# Nanobody edits against a Brevibacillus TNase-like domain-containing protein

Target, a TNase-like domain-containing protein from Brevibacillus: MIFLSDHMKETADIMAGYITGRLFVENGTVGIQRSNGQELYLGEGDHIEVRNGDEYQPVTTWDALTAKTVEGWPLYAGLYARVKQMEKETLTVVEVSDSVTKLIYGIYFSRELAEQAVAKSDKNWWSGEPVYKELKGVSCEI

Starting nanobody, numbered sequentially like the target: QVQLVESGGGLVQVGGSLRLSCVVSGSIISINSVGWYRQAPGKRREMVADIDFQDYINYAGSVKGRFTISRDNAKKTSYLQMNNVKPEDTGVYYCRLLLGRRYWGQGTQVTVSS

The predicted pose of the binder on its target:
Amino acid sequence: MIFLSDHMKETADIMAGYITGRLFVENGTVGIQRSNGQELYLGEGDHIEVRNGDEYQPVTTWDALTAKTVEGWPLYAGLYARVKQMEKETLTVVEVSDSVTKLIYGIYFSRELAEQAVAKSDKNWWSGEPVYKELKGVSCEI
Amino acid sequence: QVQLVESGGGLVQVGGSLRLSCVVSGSIISINSVGWYRQAPGKRREMVADIDFQDYINYAGSVKGRFTISRDNAKKTSYLQMNNVKPEDTGVYYCRLLLGRRYWGQGTQVTVSS
């Protein structure tokens, strides 16, 4: 016989895209420790809800870092929480190169800007056709 | 600094009971949020039970109905009552303050034998 209520609640949250566990606050960082022991760090854009009774309430990462008990300990640390990590901002650019020489003509913040630059380019620069390639950069996280 | 010391582990027969204790000492006034975790050989450390400062208790599904977590803030102690133990309950049991990553105890061994 399986007792499903708490397990099914956590499973439903996980299937809805939440990461569940207990919040921790240490050295200016906020994270969530999952039941398997994995620790995930949370940043400003991440969505945090802490359990308060039978309900969840939103808490910002700023509140998690700054709210303290009268003893000076992090107020929300140790609360059960469900979180969604926001997709990290990445710099995406469009690289334009020559199909024959493979030389890079330029790098632009959008396909439209790249096409405009090619339209204004010196035709003699090209040996082949323009090749447009989207490059996704890696964001820095602290 | 803050130290956590687990005790009460040992050998227990299947179906038996055991009570673990976690005494917190150092520069903390009370134990507001505490958790118990266990690690079997070759496995990841997993949550067993935890209790926060609002008295919300969470149990792993595998122990619900058999284990009971409690705390006594006057004694700075958390307890894990283990009833109807099973072989899969064998492992090292750790307590943790749910404040940050570094507030773990050293662990106490529980071995369930037939």

Every structure and binding outcome here comes from computation, not experiment.

Mutant 1. The edits p.Ser33Met/p.Ile51Tyr enlarge side chains in CDR1 and CDR2. The starting design has no reliable placement on the target, so neither old residue has known partners. Predicted binding goes down. The mutant is no more firmly placed, leaving no contacts to explain why, and the start remains the working design.

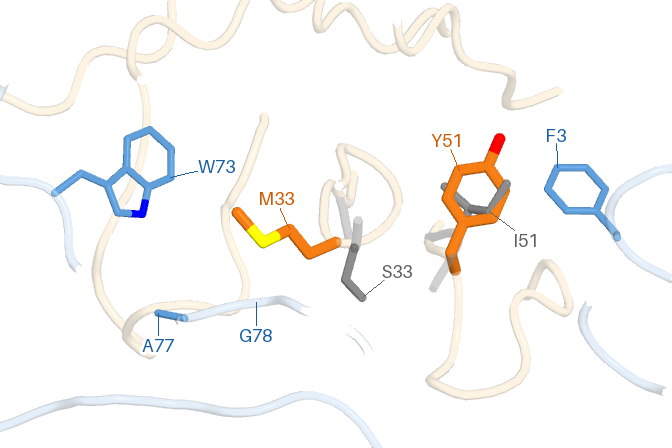
p.Ser33Met/p.Ile51Tyr near target Trp73, Ala77 and Gly78, with the old binder laid onto the new pose (old side chains gray, new orange, target residues blue). Only one of the repeated predictions is pictured each time, with dashes for its possible hydrogen bonds; the text goes by what most predictions agree on, which may be fewer bonds.

Mutant 2. The edits p.Tyr56Asn/p.Leu99Arg/p.Arg101Asn remove a CDR2 ring and shift a positive charge along CDR3, all at positions without established contacts. Given these, the binder is expected to bind worse. Its placement stays uncertain, no single edit can be blamed, and the set is dropped.

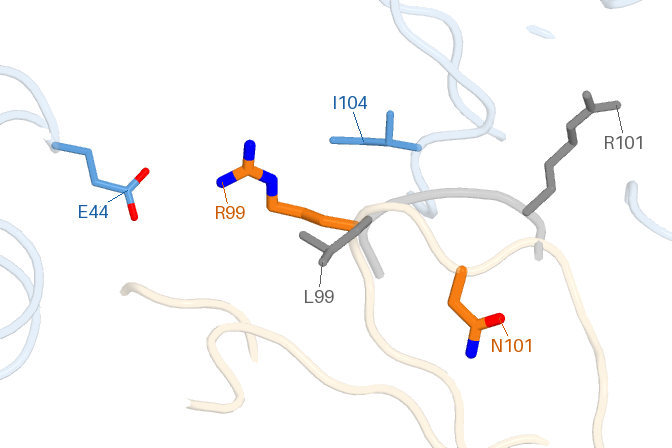
p.Leu99Arg/p.Arg101Asn near target Glu44 and Ile104, with the old binder laid onto the new pose.

Mutant 3. Consider p.Asn32Ile/p.Asp50Asn/p.Asn58His, which makes a CDR1 position hydrophobic, neutralizes a CDR2 acid and adds an imidazole to CDR2. The old residues' partners are unknown. The set worsens predicted binding and is discarded, again without a dependable structure to interpret.

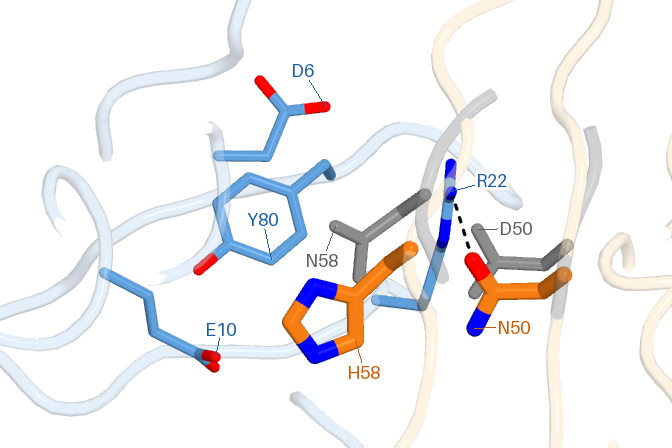
p.Asp50Asn/p.Asn58His with target Asp6, Glu10, Arg22 and Tyr80.

Mutant 4. The edit p.Arg101His shortens a CDR3 side chain of unknown contacts and removes most of its charge. I read the prediction as a loss for binding. The complex remains too uncertain to show a cause, and Arg101 stays.

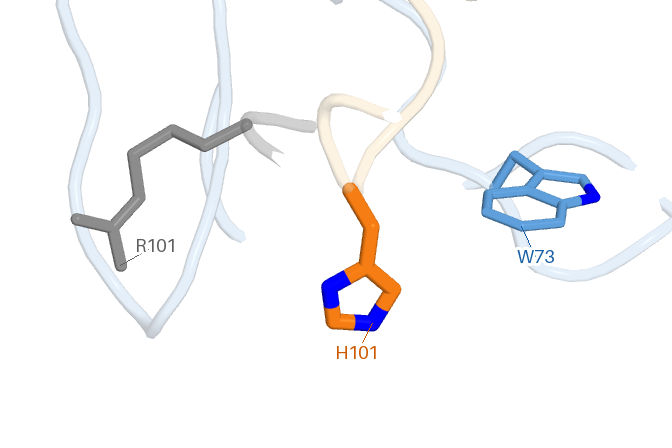
p.Arg101His near target Trp73, with the old binder laid onto the new pose.

Mutant 5. The edit p.Leu98Phe puts an aromatic ring in place of a CDR3 leucine that has no assigned partner. With it applied, predicted binding is enhanced. The binder now settles into a credible position, with Phe98 against target Arg22, Gln33 and Gly78. A broad, flat ring probably fills this surface better than a branched chain. This becomes the working design.

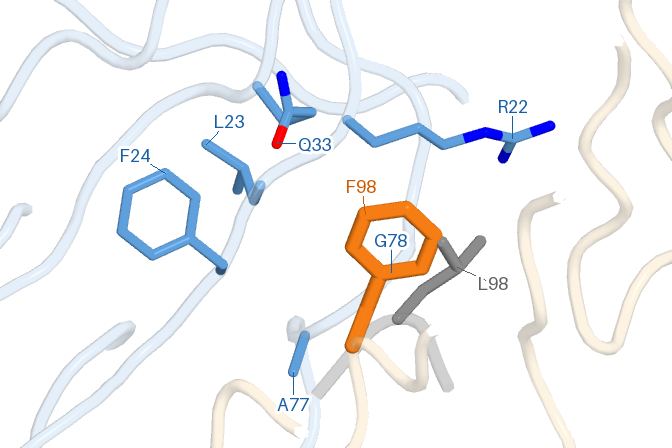
p.Leu98Phe with target Arg22, Phe24, Gln33 and Gly78.

Mutant 6. The edit p.Asp52Tyr replaces a CDR2 acid that forms a salt bridge with target Arg22 and rests against both it and target Leu79. Computed binding goes down sharply, and the binder loses its defined placement. Tyrosine cannot supply the charge pairing and may also be too bulky here. Asp52 stays.

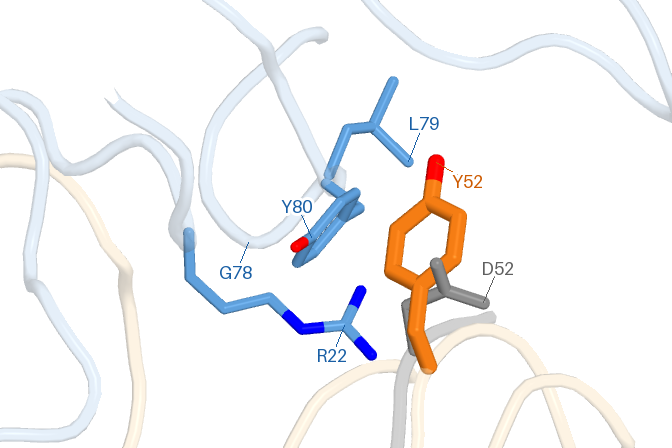
p.Asp52Tyr near target Arg22, Leu79 and Tyr80, with the mutant laid onto the earlier design's pose.

Mutant 7. In p.Asp50Pro/p.Leu99Val, the CDR2 aspartate also forms a salt bridge with target Arg22, while the CDR3 leucine lies against target Trp73. Given both edits, the binder is predicted to bind about as before. Pro50 still touches Arg22, without the charge, and Val99 meets target Pro74. Binder Asn32, Ser33 and Met47 gain contacts with target Trp73, Ala77 and Arg22 respectively, while binder Asp52 and Asn58 lose some packing. The gains may offset the lost bridge. The working design is unchanged.

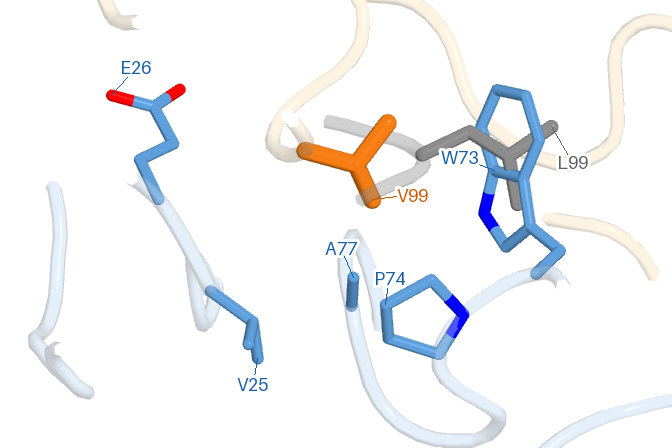
p.Leu99Val with target Val25, Glu26, Trp73 and Pro74.

Mutant 8. Consider p.Phe98Met/p.Tyr103Trp in CDR3, where Phe98 sits against target Arg22, Gln33 and Gly78 and Tyr103 only grazes target Trp73. The pair greatly worsens predicted binding and leaves no trustworthy pose. Losing the ring at 98 is the likelier cause, given mutant 5, though the larger tryptophan may contribute. Neither edit is kept.

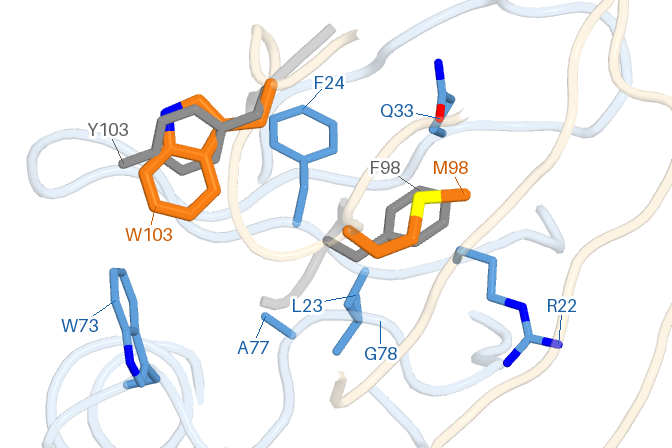
p.Phe98Met/p.Tyr103Trp with target Arg22, Phe24, Gln33, Trp73 and Gly78.

Mutant 9. The edits p.Ser33Arg/p.Leu99Ile change a CDR1 serine lying against target Gly78 and the CDR3 leucine beside target Trp73. I read the prediction as a large loss for binding. The binder no longer docks convincingly. Arginine may be too long for a site so near the target backbone, but the isoleucine's share is unknown. Both are dropped.

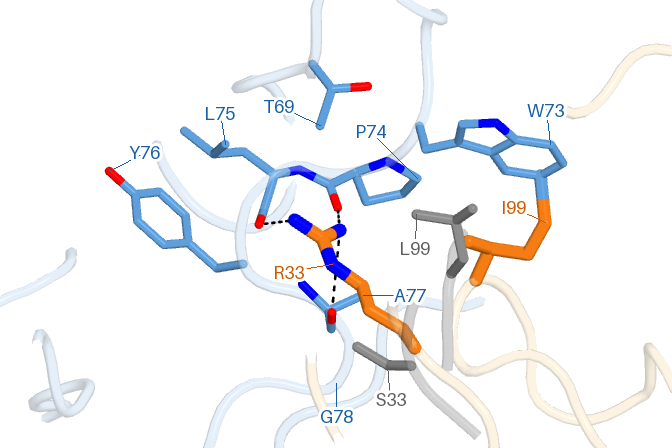
p.Ser33Arg/p.Leu99Ile with target Trp73, Pro74, Ala77 and Gly78.

Mutant 10. The edit p.Ser33Gly alone removes the side chain that touches target Gly78. With it applied, modelled binding is reduced. Gly33 only brushes target Trp73, although binder Asn32 gains contact with that ring. Serine probably fills a small space that glycine leaves open, and it is retained.

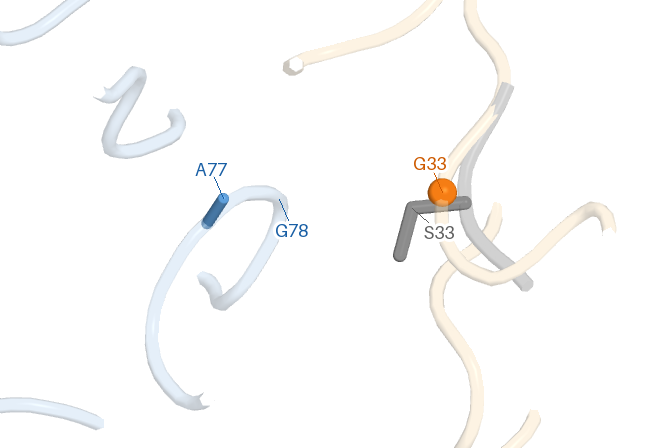
p.Ser33Gly with target Ala77 and Gly78.

Mutant 11. The edits p.Ser27Arg/p.Ile51Leu/p.Asp52Gly span CDR1 and CDR2. Ser27 and Ile51 make only glancing contact with target Trp73 and Arg22 respectively, whereas Asp52 pairs with Arg22 and touches target Leu79. Predicted binding goes down steeply, and the pose becomes unreliable. The edits are not separated, but large and small replacements of Asp52 have now both fared badly, which points to the lost charge. The set is discarded.

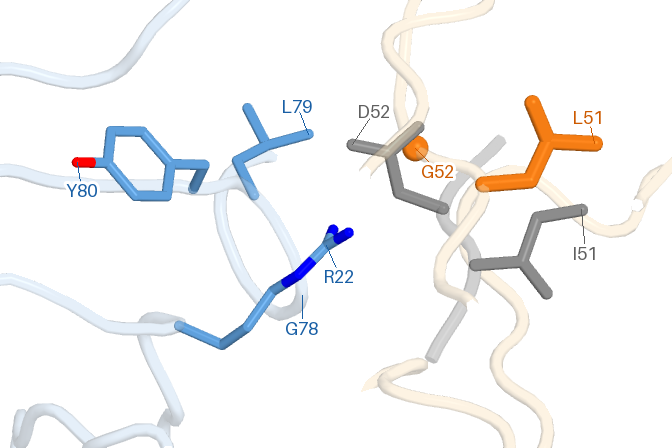
p.Ile51Leu/p.Asp52Gly with target Arg22, Gly78, Leu79 and Tyr80.

Mutant 12. The edit p.Gly100Pro stiffens CDR3 where glycine skims target Val25, Glu26, Trp73, Pro74 and Ala77. Given this edit, the binder is expected to bind worse. No dependable pose remains. Proline restricts the backbone, perhaps to a shape this loop cannot accommodate with leucine just before it. The working design is still mutant 5.

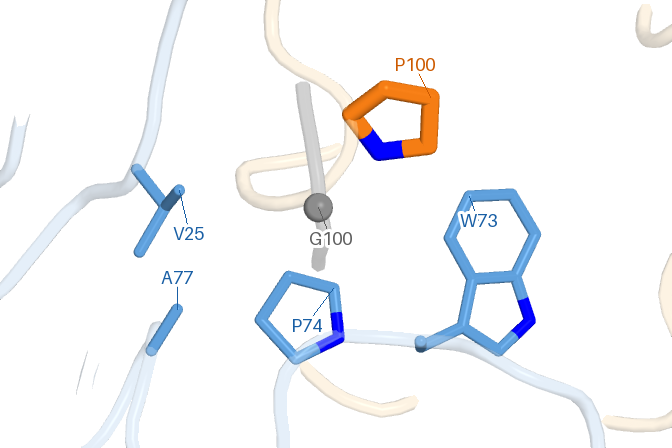
p.Gly100Pro with target Val25, Trp73, Pro74 and Ala77.

Mutant 13. Consider p.Leu99Gly/p.Gly100Pro, which combines that proline with removal of the leucine side chain touching target Trp73. The pair greatly improves predicted binding. Gly99 makes only light contact, but Pro100 nestles against target Trp73 and Pro74 and forms a main-chain hydrogen bond with target Asn27. Binder Ile29, Ser33 and Tyr37 gain hydrogen bonds to target Glu71, Gly78 and Gln33 respectively. Binder Met47 loses its backbone bond to target Ser35, binder Arg96 its salt bridge to target Glu39, and Phe98 its contact with Gln33. Since proline alone fared worse, glycine probably supplies the freedom needed to seat it, though Gly99 is untested alone. This becomes the working design.

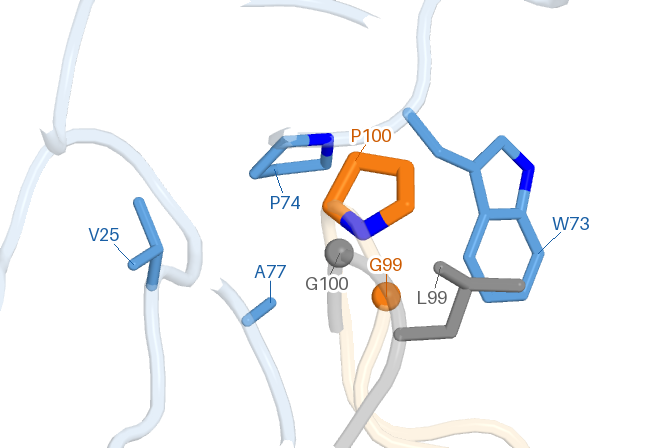
p.Leu99Gly/p.Gly100Pro with target Val25, Trp73, Pro74 and Ala77.

Mutant 14. The edits are p.Ile29Ser/p.Asp55Gly/p.Tyr56Phe. In CDR1, Ile29 touches target Glu71 and bonds to it through the backbone. In CDR2, Asp55 has no lasting partner, while Tyr56 lies against target Arg51 and Tyr80, its backbone bonded to target Arg22. I read the prediction as a gain for binding. Ser29 hydrogen-bonds to target Thr69 and Glu71 and touches target Trp73, and binder Ile31 also reaches Thr69. Phe56 keeps the tyrosine's contacts and adds target Asp6, Gly55 stays free, and binder Phe98 leaves target Ala77. A small hydroxyl plausibly suits the polar Thr69 and Glu71 patch, but the credit cannot be divided. All three edits enter the working design.

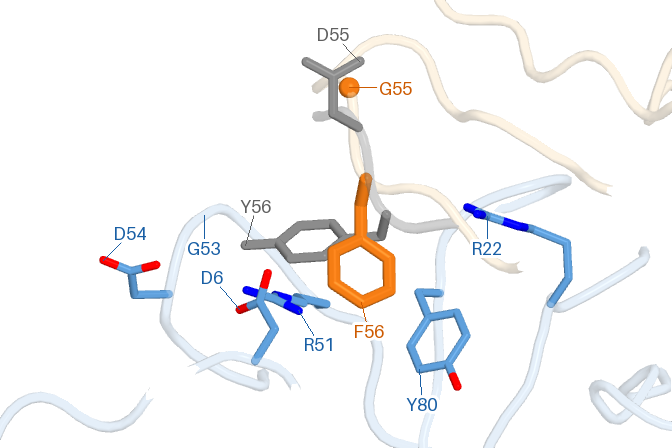
p.Asp55Gly/p.Tyr56Phe with target Asp6, Arg22, Arg51 and Tyr80.

Mutant 15. The edits p.Ser33Gly/p.Phe53Arg/p.Arg101Glu reach all three CDRs. Ser33 hydrogen-bonds to the backbone of target Gly78, Phe53 leans on target Leu79, and Arg101 grazes target Glu26 and Asn27. With these applied, predicted binding is roughly maintained. Gly33 loses the bond, Arg53 finds no steady partner, and Glu101 remains peripheral. CDR1 rearranges: Ser29 gives up Thr69 and its packing against Glu71 but gains a backbone bond to Glu71, while binder Ile28 and Ser30 meet Glu71 and Thr69 respectively. This may compensate, though the contacts do not fully explain the tie. The edits are not adopted.

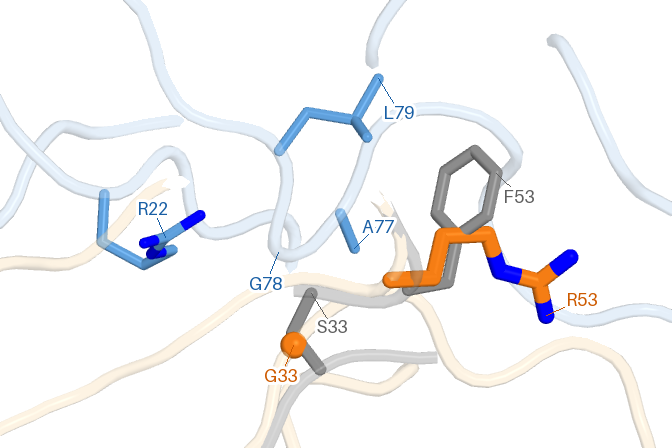
p.Ser33Gly/p.Phe53Arg with target Arg22, Ala77, Gly78 and Leu79.

The best design is mutant 14, carrying p.Ile29Ser/p.Asp55Gly/p.Tyr56Phe/p.Leu98Phe/p.Leu99Gly/p.Gly100Pro. It is predicted to bind far better than the start, with a confidently modelled interface.

Final sequence: QVQLVESGGGLVQVGGSLRLSCVVSGSISSINSVGWYRQAPGKRREMVADIDFQGFINYAGSVKGRFTISRDNAKKTSYLQMNNVKPEDTGVYYCRLFGPRRYWGQGTQVTVSS

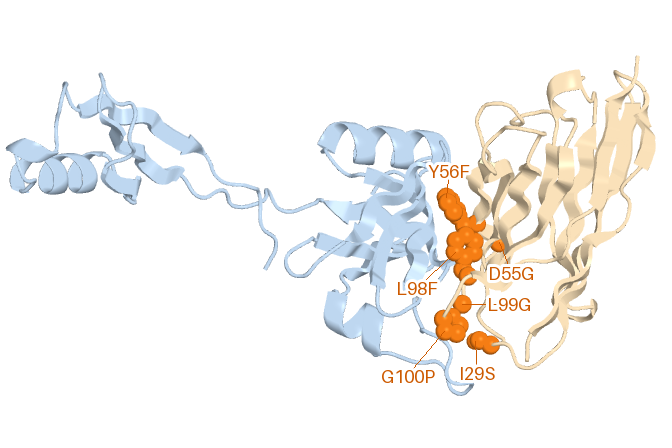
The whole final complex, with the target pale blue, the binder pale orange and side chains that differ from the start as orange spheres.

The predictions favor a binder that surrounds target Arg22 with an aromatic ring at binder position 98, also reaching target Phe24 and Gly78, and an acid at 52. Binder Asp50 adds another salt bridge to Arg22 but appears more replaceable. Against target Trp73 and Pro74, they favor proline at 100 together with glycine at 99.

With less direct evidence, they favor a small hydroxyl at binder 29 for target Thr69 and Glu71, and a ring at 56 against target Arg51 and Tyr80. Serine is preferred at 33, beside target Gly78, although glycine is tolerated in one combination. Binder Arg96 and Arg102 pair with target Glu26, Arg102 also with target Glu39, and framework Tyr37 bonds to target Gln33, but no mutant tests those binder positions.

The predictions argue against removing the acid at 52 or the ring at 98, placing long side chains at 33, and introducing Pro100 while Leu99 remains.